An antibody Fv against a PAS fold-4 protein from Geovibrionaceae

An asparagine on a helix stood out at this site, because both chains of the starting antibody reached it. It belonged to our target, a PAS fold-4 domain-containing protein from Geovibrionaceae, and around it lay lysines, a methionine and a largely nonpolar loop. All the structures and binding effects described here were predicted by computation, and none was measured in a laboratory.

The target had this sequence: MENKNTKTEEQVLEAFHMMWDEYPSPVMLLSRRHDIITVNKAANTMGIPKGIKCHELTPGVSHAKYCRAAEALKTKTATRAVCKLETTEQVIDSYWIPVHEGGGYLLHFGNDITEYADDSLFA

The starting antibody Fv had these chains: VH: QVQLVQSGAEVKKPGASVKVSCKVSGYNFTKTAIHWVRQAPGKGLEWMGGFFPFFGVRIYAQKFQGRVTMTEDTSTDTAYMELSSLRSEDTAVYYCATPGPNTKNAWIMDPWGRGTLVTVSS VL: QSALTQPPSASGSPGQSVTISCTGTSSGVGGFDGMSWYQQHPGKAPKLMIYEVSKRPSGVPDRFSGSKSGNTASLTVSGLQAEDEADYYCSSYDDNVNELVFGTGTKVTVL

Modelled complex:
């Protein structure tokens, strides 16, 4: 018998789009294996594709250094990292949030805080 | 004042490859997407793929997967599109285009390059 | 997988209005909400006329307008002028296949 407290993928997808499609910054729904399952409207507009691994978006050092997805899954609590994107020099305040009763799905997003950031964030 | 300057017309034989260049000026090359679109004579527009530098992602249209490679040289602000295993059906004008600096929308194209005619004939 | 279907031609007399349809599937978040329209004169590169369904880039006259209803986006050219004779393409990103799609194109003739 399935665990009645765990939400189905369909329920998680419906809730994701209901809550996040109009959020003005990119938001992604990740699987436990870090696949980009779906994205909100802003992420779609910025060219974030579905069906690939999240680490393929920024191949190289910056993803490995700042990613907190595995920790969020293991602890079942939200994680956060502030990172500086090498290509654009933007400072992104990033979150990974386990979906409540969501079977290992993660909500992942970041907010651009470049205009408020200073070098002490990276000292 | 973003400008896209493309390389000149090329004539190729079937089975060869072509590499079209697109030099970007007036904007930081690494902060905007570059799209490649082709148009066969008398036909419509066909998106081939793009490079999305914010996330470092290349997306190729399925039709060209395995034959197209999109690269960049940031020291010269130049994007490249290489199409291999050319056939007569690949005769087309090849455009580069970009959203430019004034939008977050990666899927619009303003401005466009003037186009590069590639003719594939035996 | 997605197709954006346009009528192959449309015509109008100077001063009239012409409306071009673009019909697609309801695929992806960026479907018709991200619809763009391009004008192309012979031998020239396309020019962006409308983006995000109804927004005009700077320099595009307000007689060009965009809208959508259901699975159909529309471009309306009011006060038709001779220079509006061109090919028009709709475009949208289809996130089910991760591809930008152009419509089939519409040749507008000014009579």

Residues were numbered sequentially along each chain, without an antibody numbering scheme, which made the target's asparagine N44. In the starting model, the heavy-chain loop CDR-H2 lay against target M46, I48, P49 and L57, while CDR-H3 made hydrogen bonds to the backbone of target N44 and T45. The light chain covered the more polar side, including target K41, N44 and K50. Each candidate was made from, and compared with, the parent sequence, meaning the best design up to that point.

The first candidate carried heavy-chain F54Y in CDR-H2, and it was predicted to be neutral. The phenylalanine had rested against target M46, L85 and Q90. The tyrosine kept M46 but traded the others for target P26, and across the interface light-chain V29 lost touch with target K41. The added hydroxyl apparently shifted the ring's contacts without a net gain, and the parent sequence stayed as it was.

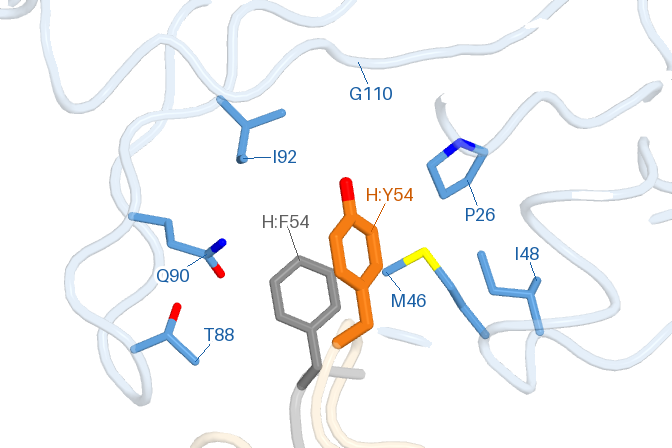
Heavy-chain F54Y is shown with the old side chain in gray, the new one in orange, and target residues including P26, M46 and Q90 in blue. Dashes in these pictures mark polar contacts in a single prediction; the text goes by what most predictions agree on, which may be fewer bonds.

Light-chain V29K, in CDR-L1, came out level in the prediction. The valine had lain against target H17, N40, K41 and N44, whereas the lysine found no lasting partner. Since those contacts could be given up at no evident cost, the valine probably contributed less than its position suggested. The substitution was not kept.

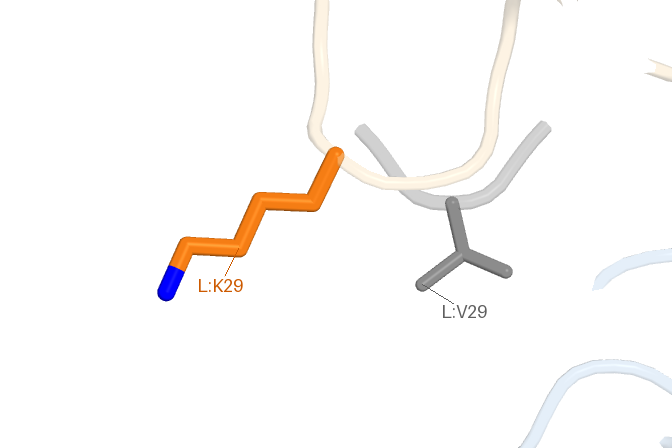
Light-chain V29K is shown with the old binder laid onto the new pose and no target residue near enough to draw.

Next came light-chain Y93R in CDR-L3, which was predicted to be deleterious. The tyrosine had pressed against target N44. The arginine instead made hydrogen bonds to that side chain and to the backbone of target N44 and I48, but light-chain D95 lost its own hydrogen bond to N44, and light-chain V29 parted from target K41. New hydrogen bonds need not be a gain: these may have failed to repay the loss of a rigid ring and the disturbance to a neighbour. The tyrosine stayed.

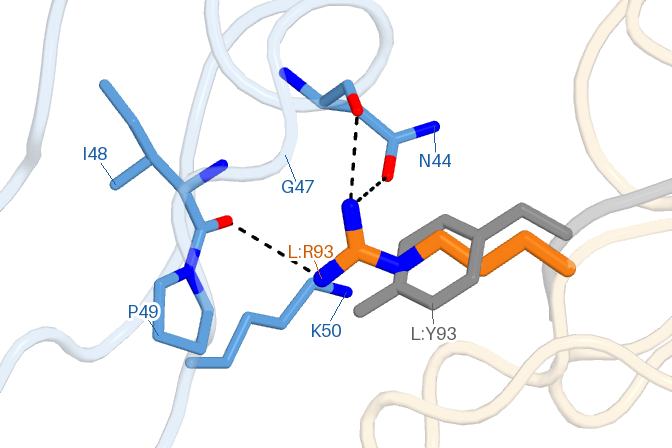
Light-chain Y93R is shown beside target N44, G47, I48, P49 and K50.

In the same loop, light-chain N98F came out far behind in the prediction. The asparagine had sat against target P49 and made a hydrogen bond to the backbone of target K50. With phenylalanine, the antibody could not be placed reliably on the target, so there were no new contacts to interpret. A plausible reading was that the ring was too bulky for this spot and could not replace the amide's hydrogen bond. The candidate was dropped.

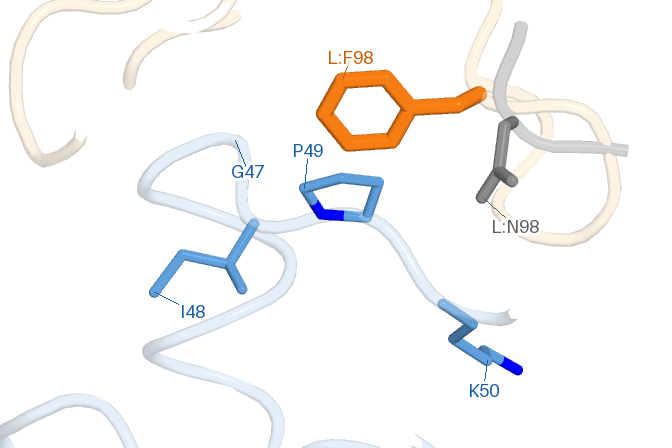
Light-chain N98F is shown with the target loop from G47 to K50.

Light-chain G30D put an acid into CDR-L1, and the predicted effect was neutral. The glycine had only grazed target N44, and the aspartate made no consistent contact, while light-chain V29 again lost target K41. An acid in the vicinity of a lysine did not, in this model, amount to a salt bridge. The parent sequence was unchanged.

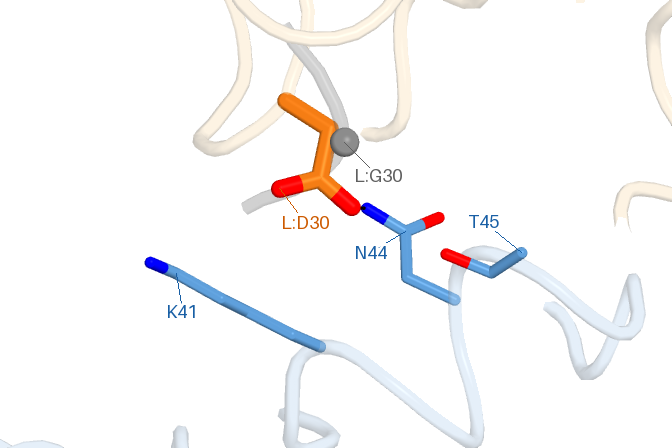
Light-chain G30D is shown near target K41, N44 and T45.

Further along CDR-L1, light-chain D33E was also predicted to be neutral. The aspartate had formed a salt bridge with target K41, but the glutamate, longer by a methylene group, held no stable contact. Exposed salt bridges compete with water and are often worth little, which may be why this loss was tolerated. The aspartate remained.

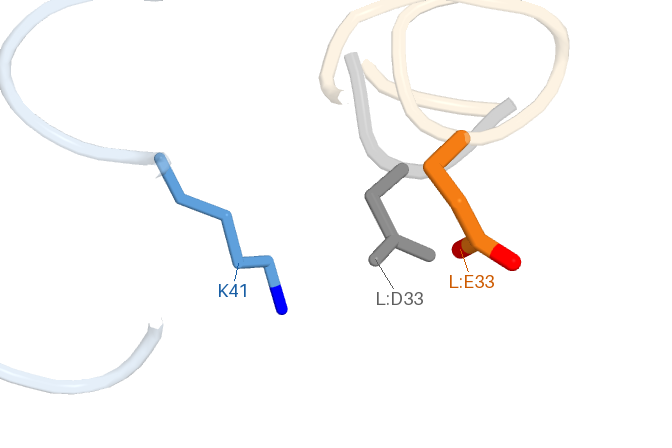
Light-chain D33E is shown with target K41.

Back in CDR-H2, heavy-chain F55L came out ahead in the prediction. The phenylalanine had touched target M46, I48 and L57. The leucine kept M46 and I48, gave up L57 and settled against target G47, while the main-chain hydrogen bond to target T58 survived. Light-chain V29 lost its contact with target K41 here too. The smaller, branched side chain may have fitted the turn at target G47 better than a flat ring did. This candidate became the parent sequence.

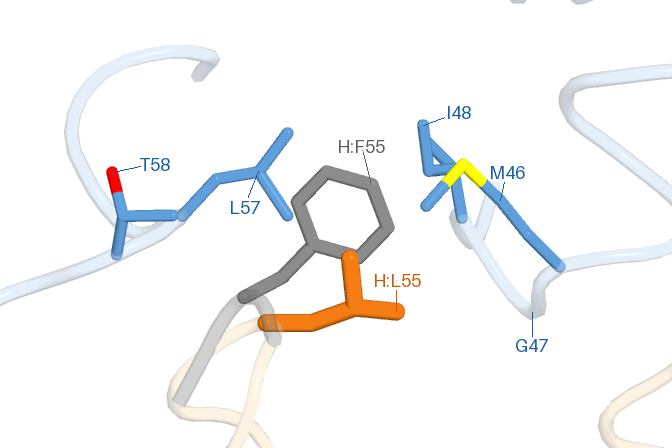
Heavy-chain F55L is shown among target M46, G47, I48, L57 and T58.

On that background, light-chain N96D in CDR-L3 was predicted to be beneficial. The asparagine had only brushed target K50, whereas the aspartate formed a salt bridge with it. Light-chain D95 already paired with that lysine, so the likely gain was extra negative charge around it with almost no change in shape. The substitution joined heavy-chain F55L in the parent sequence.

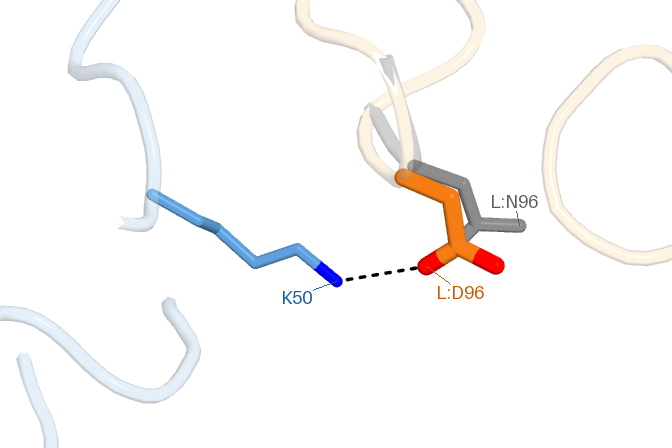
Light-chain N96D is shown with target K50.

The next candidate combined heavy-chain G56S in CDR-H2 with light-chain Y93W in CDR-L3, and it was predicted to be strongly deleterious. In the parent sequence, the glycine had lightly touched target E56 and P59, and the tyrosine had rested on target N44. The candidate gave no trustworthy arrangement of the complex. Serine might have restricted the heavy-chain loop, or tryptophan might have crowded target N44, but the effects could not be separated. Neither substitution was carried forward.

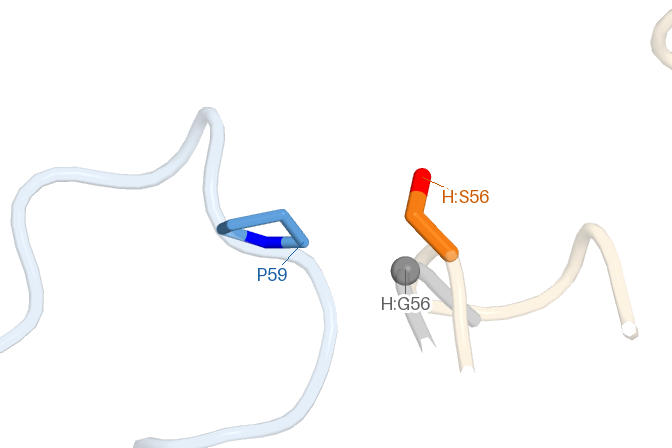
Heavy-chain G56S is shown near target P59, with the candidate laid onto the earlier design's pose.

Heavy-chain V57L, in CDR-H2, came out about even with the parent sequence in the prediction. By this stage the valine only skimmed target I52, E56 and L57. The longer leucine made fuller contact with target P49, I52 and L57, a nonpolar patch that suited its chemistry. The contacts did not explain why this brought no advantage, and the valine stayed in the parent sequence.

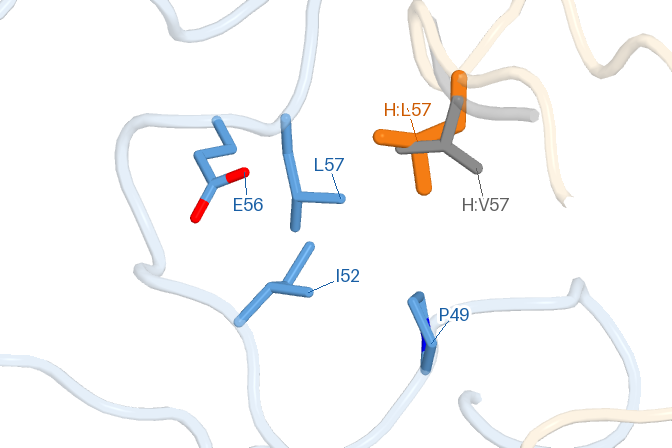
Heavy-chain V57L is shown against target P49, I52, E56 and L57.

Heavy-chain W107L in CDR-H3 was then paired with light-chain F32Y in CDR-L1, and together they came out behind in the prediction. The tryptophan had covered target T45 and G47 and made a hydrogen bond to the backbone of target N44. Leucine, with no side-chain donor, kept only T45. Light-chain F32 by now lay against target D21, N40, K41 and N44, and tyrosine preserved these contacts while adding hydrogen bonds to target H17, D21 and the backbone of V39. Losing the indole may have outweighed those additions, although neither substitution was tested alone. Both were set aside.

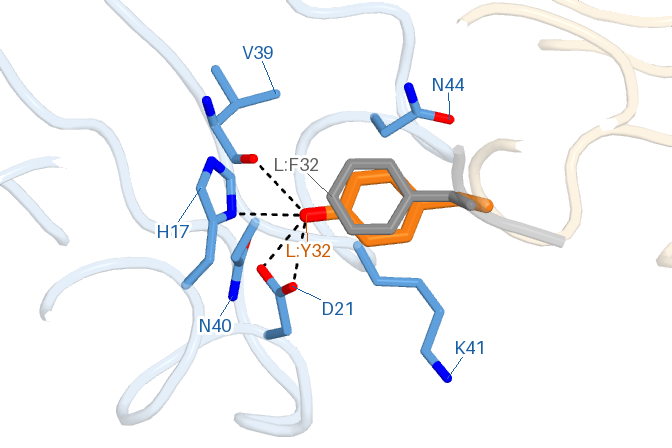
Light-chain F32Y is shown with target H17, D21, V39, N40, K41 and N44.

For heavy-chain K104G, in CDR-H3, the prediction was strongly deleterious. The lysine had made only glancing contact with target T45 and M46, yet with glycine no dependable model of the complex emerged. Such slight contacts did not account for so large an effect. Perhaps glycine loosened the loop that presented heavy-chain N105, A106 and W107 to the target helix. The lysine was retained.

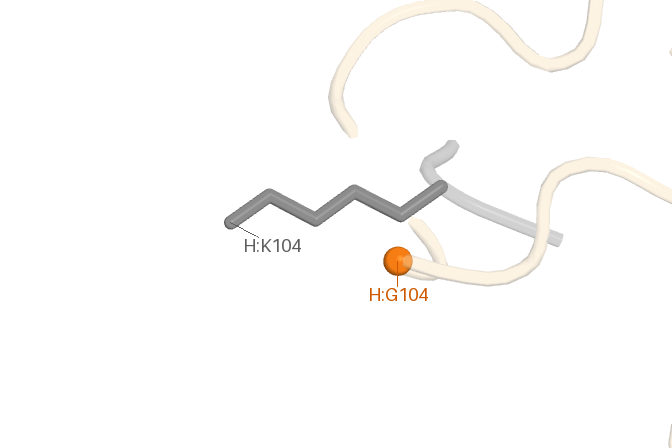
Heavy-chain K104G is shown with no target residue close enough to draw.

Light-chain F32I, in CDR-L1, was predicted to be deleterious. Where the phenylalanine had spread across target D21, N40, K41 and N44, the isoleucine made no persistent contact. Since tyrosine had preserved that packing, this surface seemed to call for the reach and flat face of an aromatic ring, beyond simple hydrophobicity. The parent sequence kept its phenylalanine.

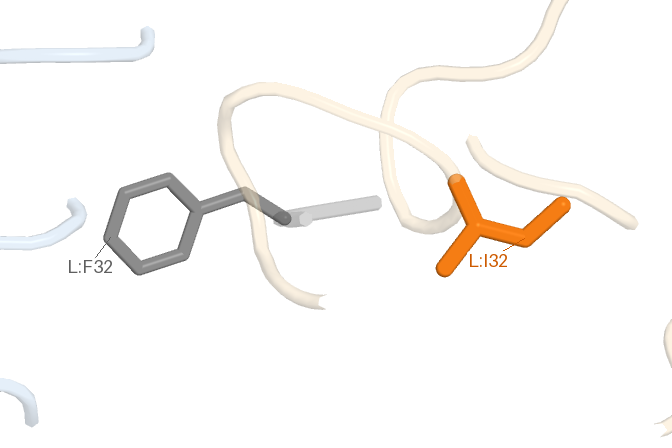
Light-chain F32I is shown with the old binder laid onto the new pose and no target residue within drawing range.

Heavy-chain F54Y and V57L were then made together in CDR-H2, and the pair came out ahead in the prediction. In this parent sequence the phenylalanine rested only on target M46. The tyrosine kept that contact and added a hydrogen bond to the backbone of M46. The leucine replaced the valine's faint contacts with packing against target P49, I52 and L57, while heavy-chain L55 let go of target M46. Each substitution had been neutral alone, F54Y in the starting antibody and V57L in this same parent sequence. The tyrosine had not made its hydrogen bond in the earlier setting, which suggested that its value depended on its neighbours. Both were carried forward.

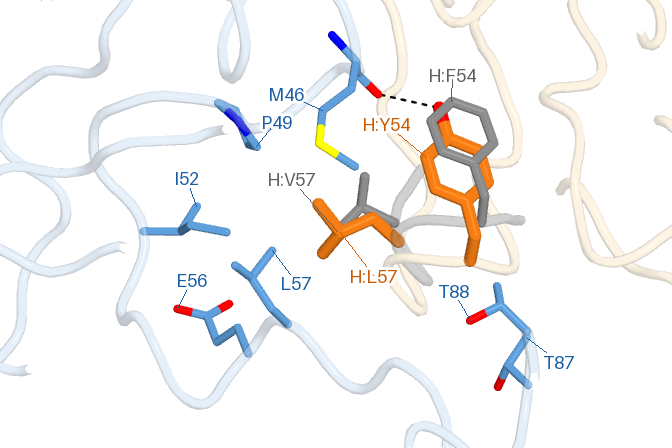
Heavy-chain F54Y and V57L are shown with target residues including M46, P49, I52 and L57.

Within that loop, heavy-chain G56K came out far behind in the prediction. The glycine had scarcely met target E56 and T58, and the lysine reached to target T88. Around it, heavy-chain F52 gained contact with target G47, and heavy-chain Y54 with target P26 and I48. However, that tyrosine lost its hydrogen bond to the backbone of target M46, and heavy-chain L55 came away from target G47 and I48. A side chain here seemed to reseat the loop less favorably, so the glycine stayed.

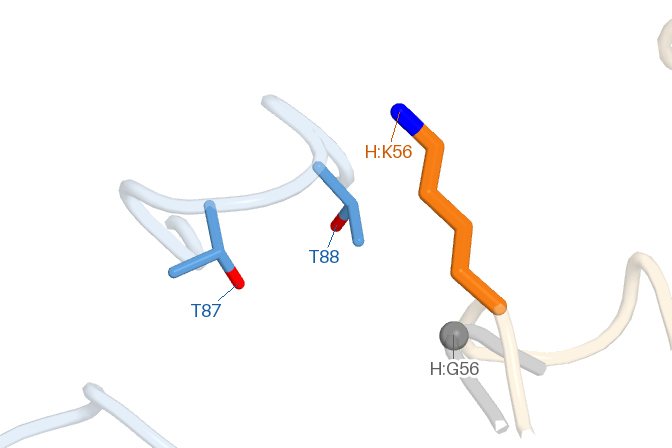
Heavy-chain G56K is shown near target T87 and T88, with the old binder laid onto the new pose.

The best design overall therefore carried heavy-chain F54Y, F55L and V57L with light-chain N96D. It came out far ahead of the starting antibody in the prediction, and its interface was modelled with confidence.

Its sequence was: VH: QVQLVQSGAEVKKPGASVKVSCKVSGYNFTKTAIHWVRQAPGKGLEWMGGFFPYLGLRIYAQKFQGRVTMTEDTSTDTAYMELSSLRSEDTAVYYCATPGPNTKNAWIMDPWGRGTLVTVSS VL: QSALTQPPSASGSPGQSVTISCTGTSSGVGGFDGMSWYQQHPGKAPKLMIYEVSKRPSGVPDRFSGSKSGNTASLTVSGLQAEDEADYYCSSYDDDVNELVFGTGTKVTVL

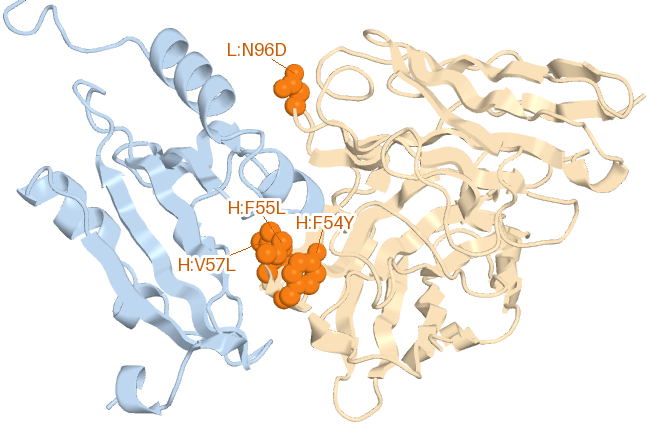
The whole final complex is shown with the target in pale blue, the antibody in pale orange, and the side chains that differ from the start as orange spheres.

So what did this target want from a binder? Along the target's nonpolar stretch from M46 to L57, the predictions favored leucine at heavy-chain position 55, with tyrosine at 54 and leucine at 57 taken together, and glycine left at 56. At the target helix, they favored keeping CDR-H3 intact, with heavy-chain A106 and W107 hydrogen-bonded to the backbone of target T45 and N44, and heavy-chain K104 possibly supporting the loop. Around target N44, they favored the aromatic rings of light-chain F32 and Y93. At target K50, they favored the acids of light-chain D95 and D96, with the small amide of light-chain N98 holding the backbone. Light-chain positions 29, 30 and 33 were indifferent to the substitutions tried.

The predictions argued against a bulky ring at light-chain 98, arginine at light-chain 93 and isoleucine at light-chain 32. Less certainly, because each came in a pair, they also argued against leucine at heavy-chain 107, serine at heavy-chain 56 and tryptophan at light-chain 93. And they strongly disfavored lysine at heavy-chain 56 and glycine at heavy-chain 104, positions where the original residues hardly touched the target but may have shaped the loops that did.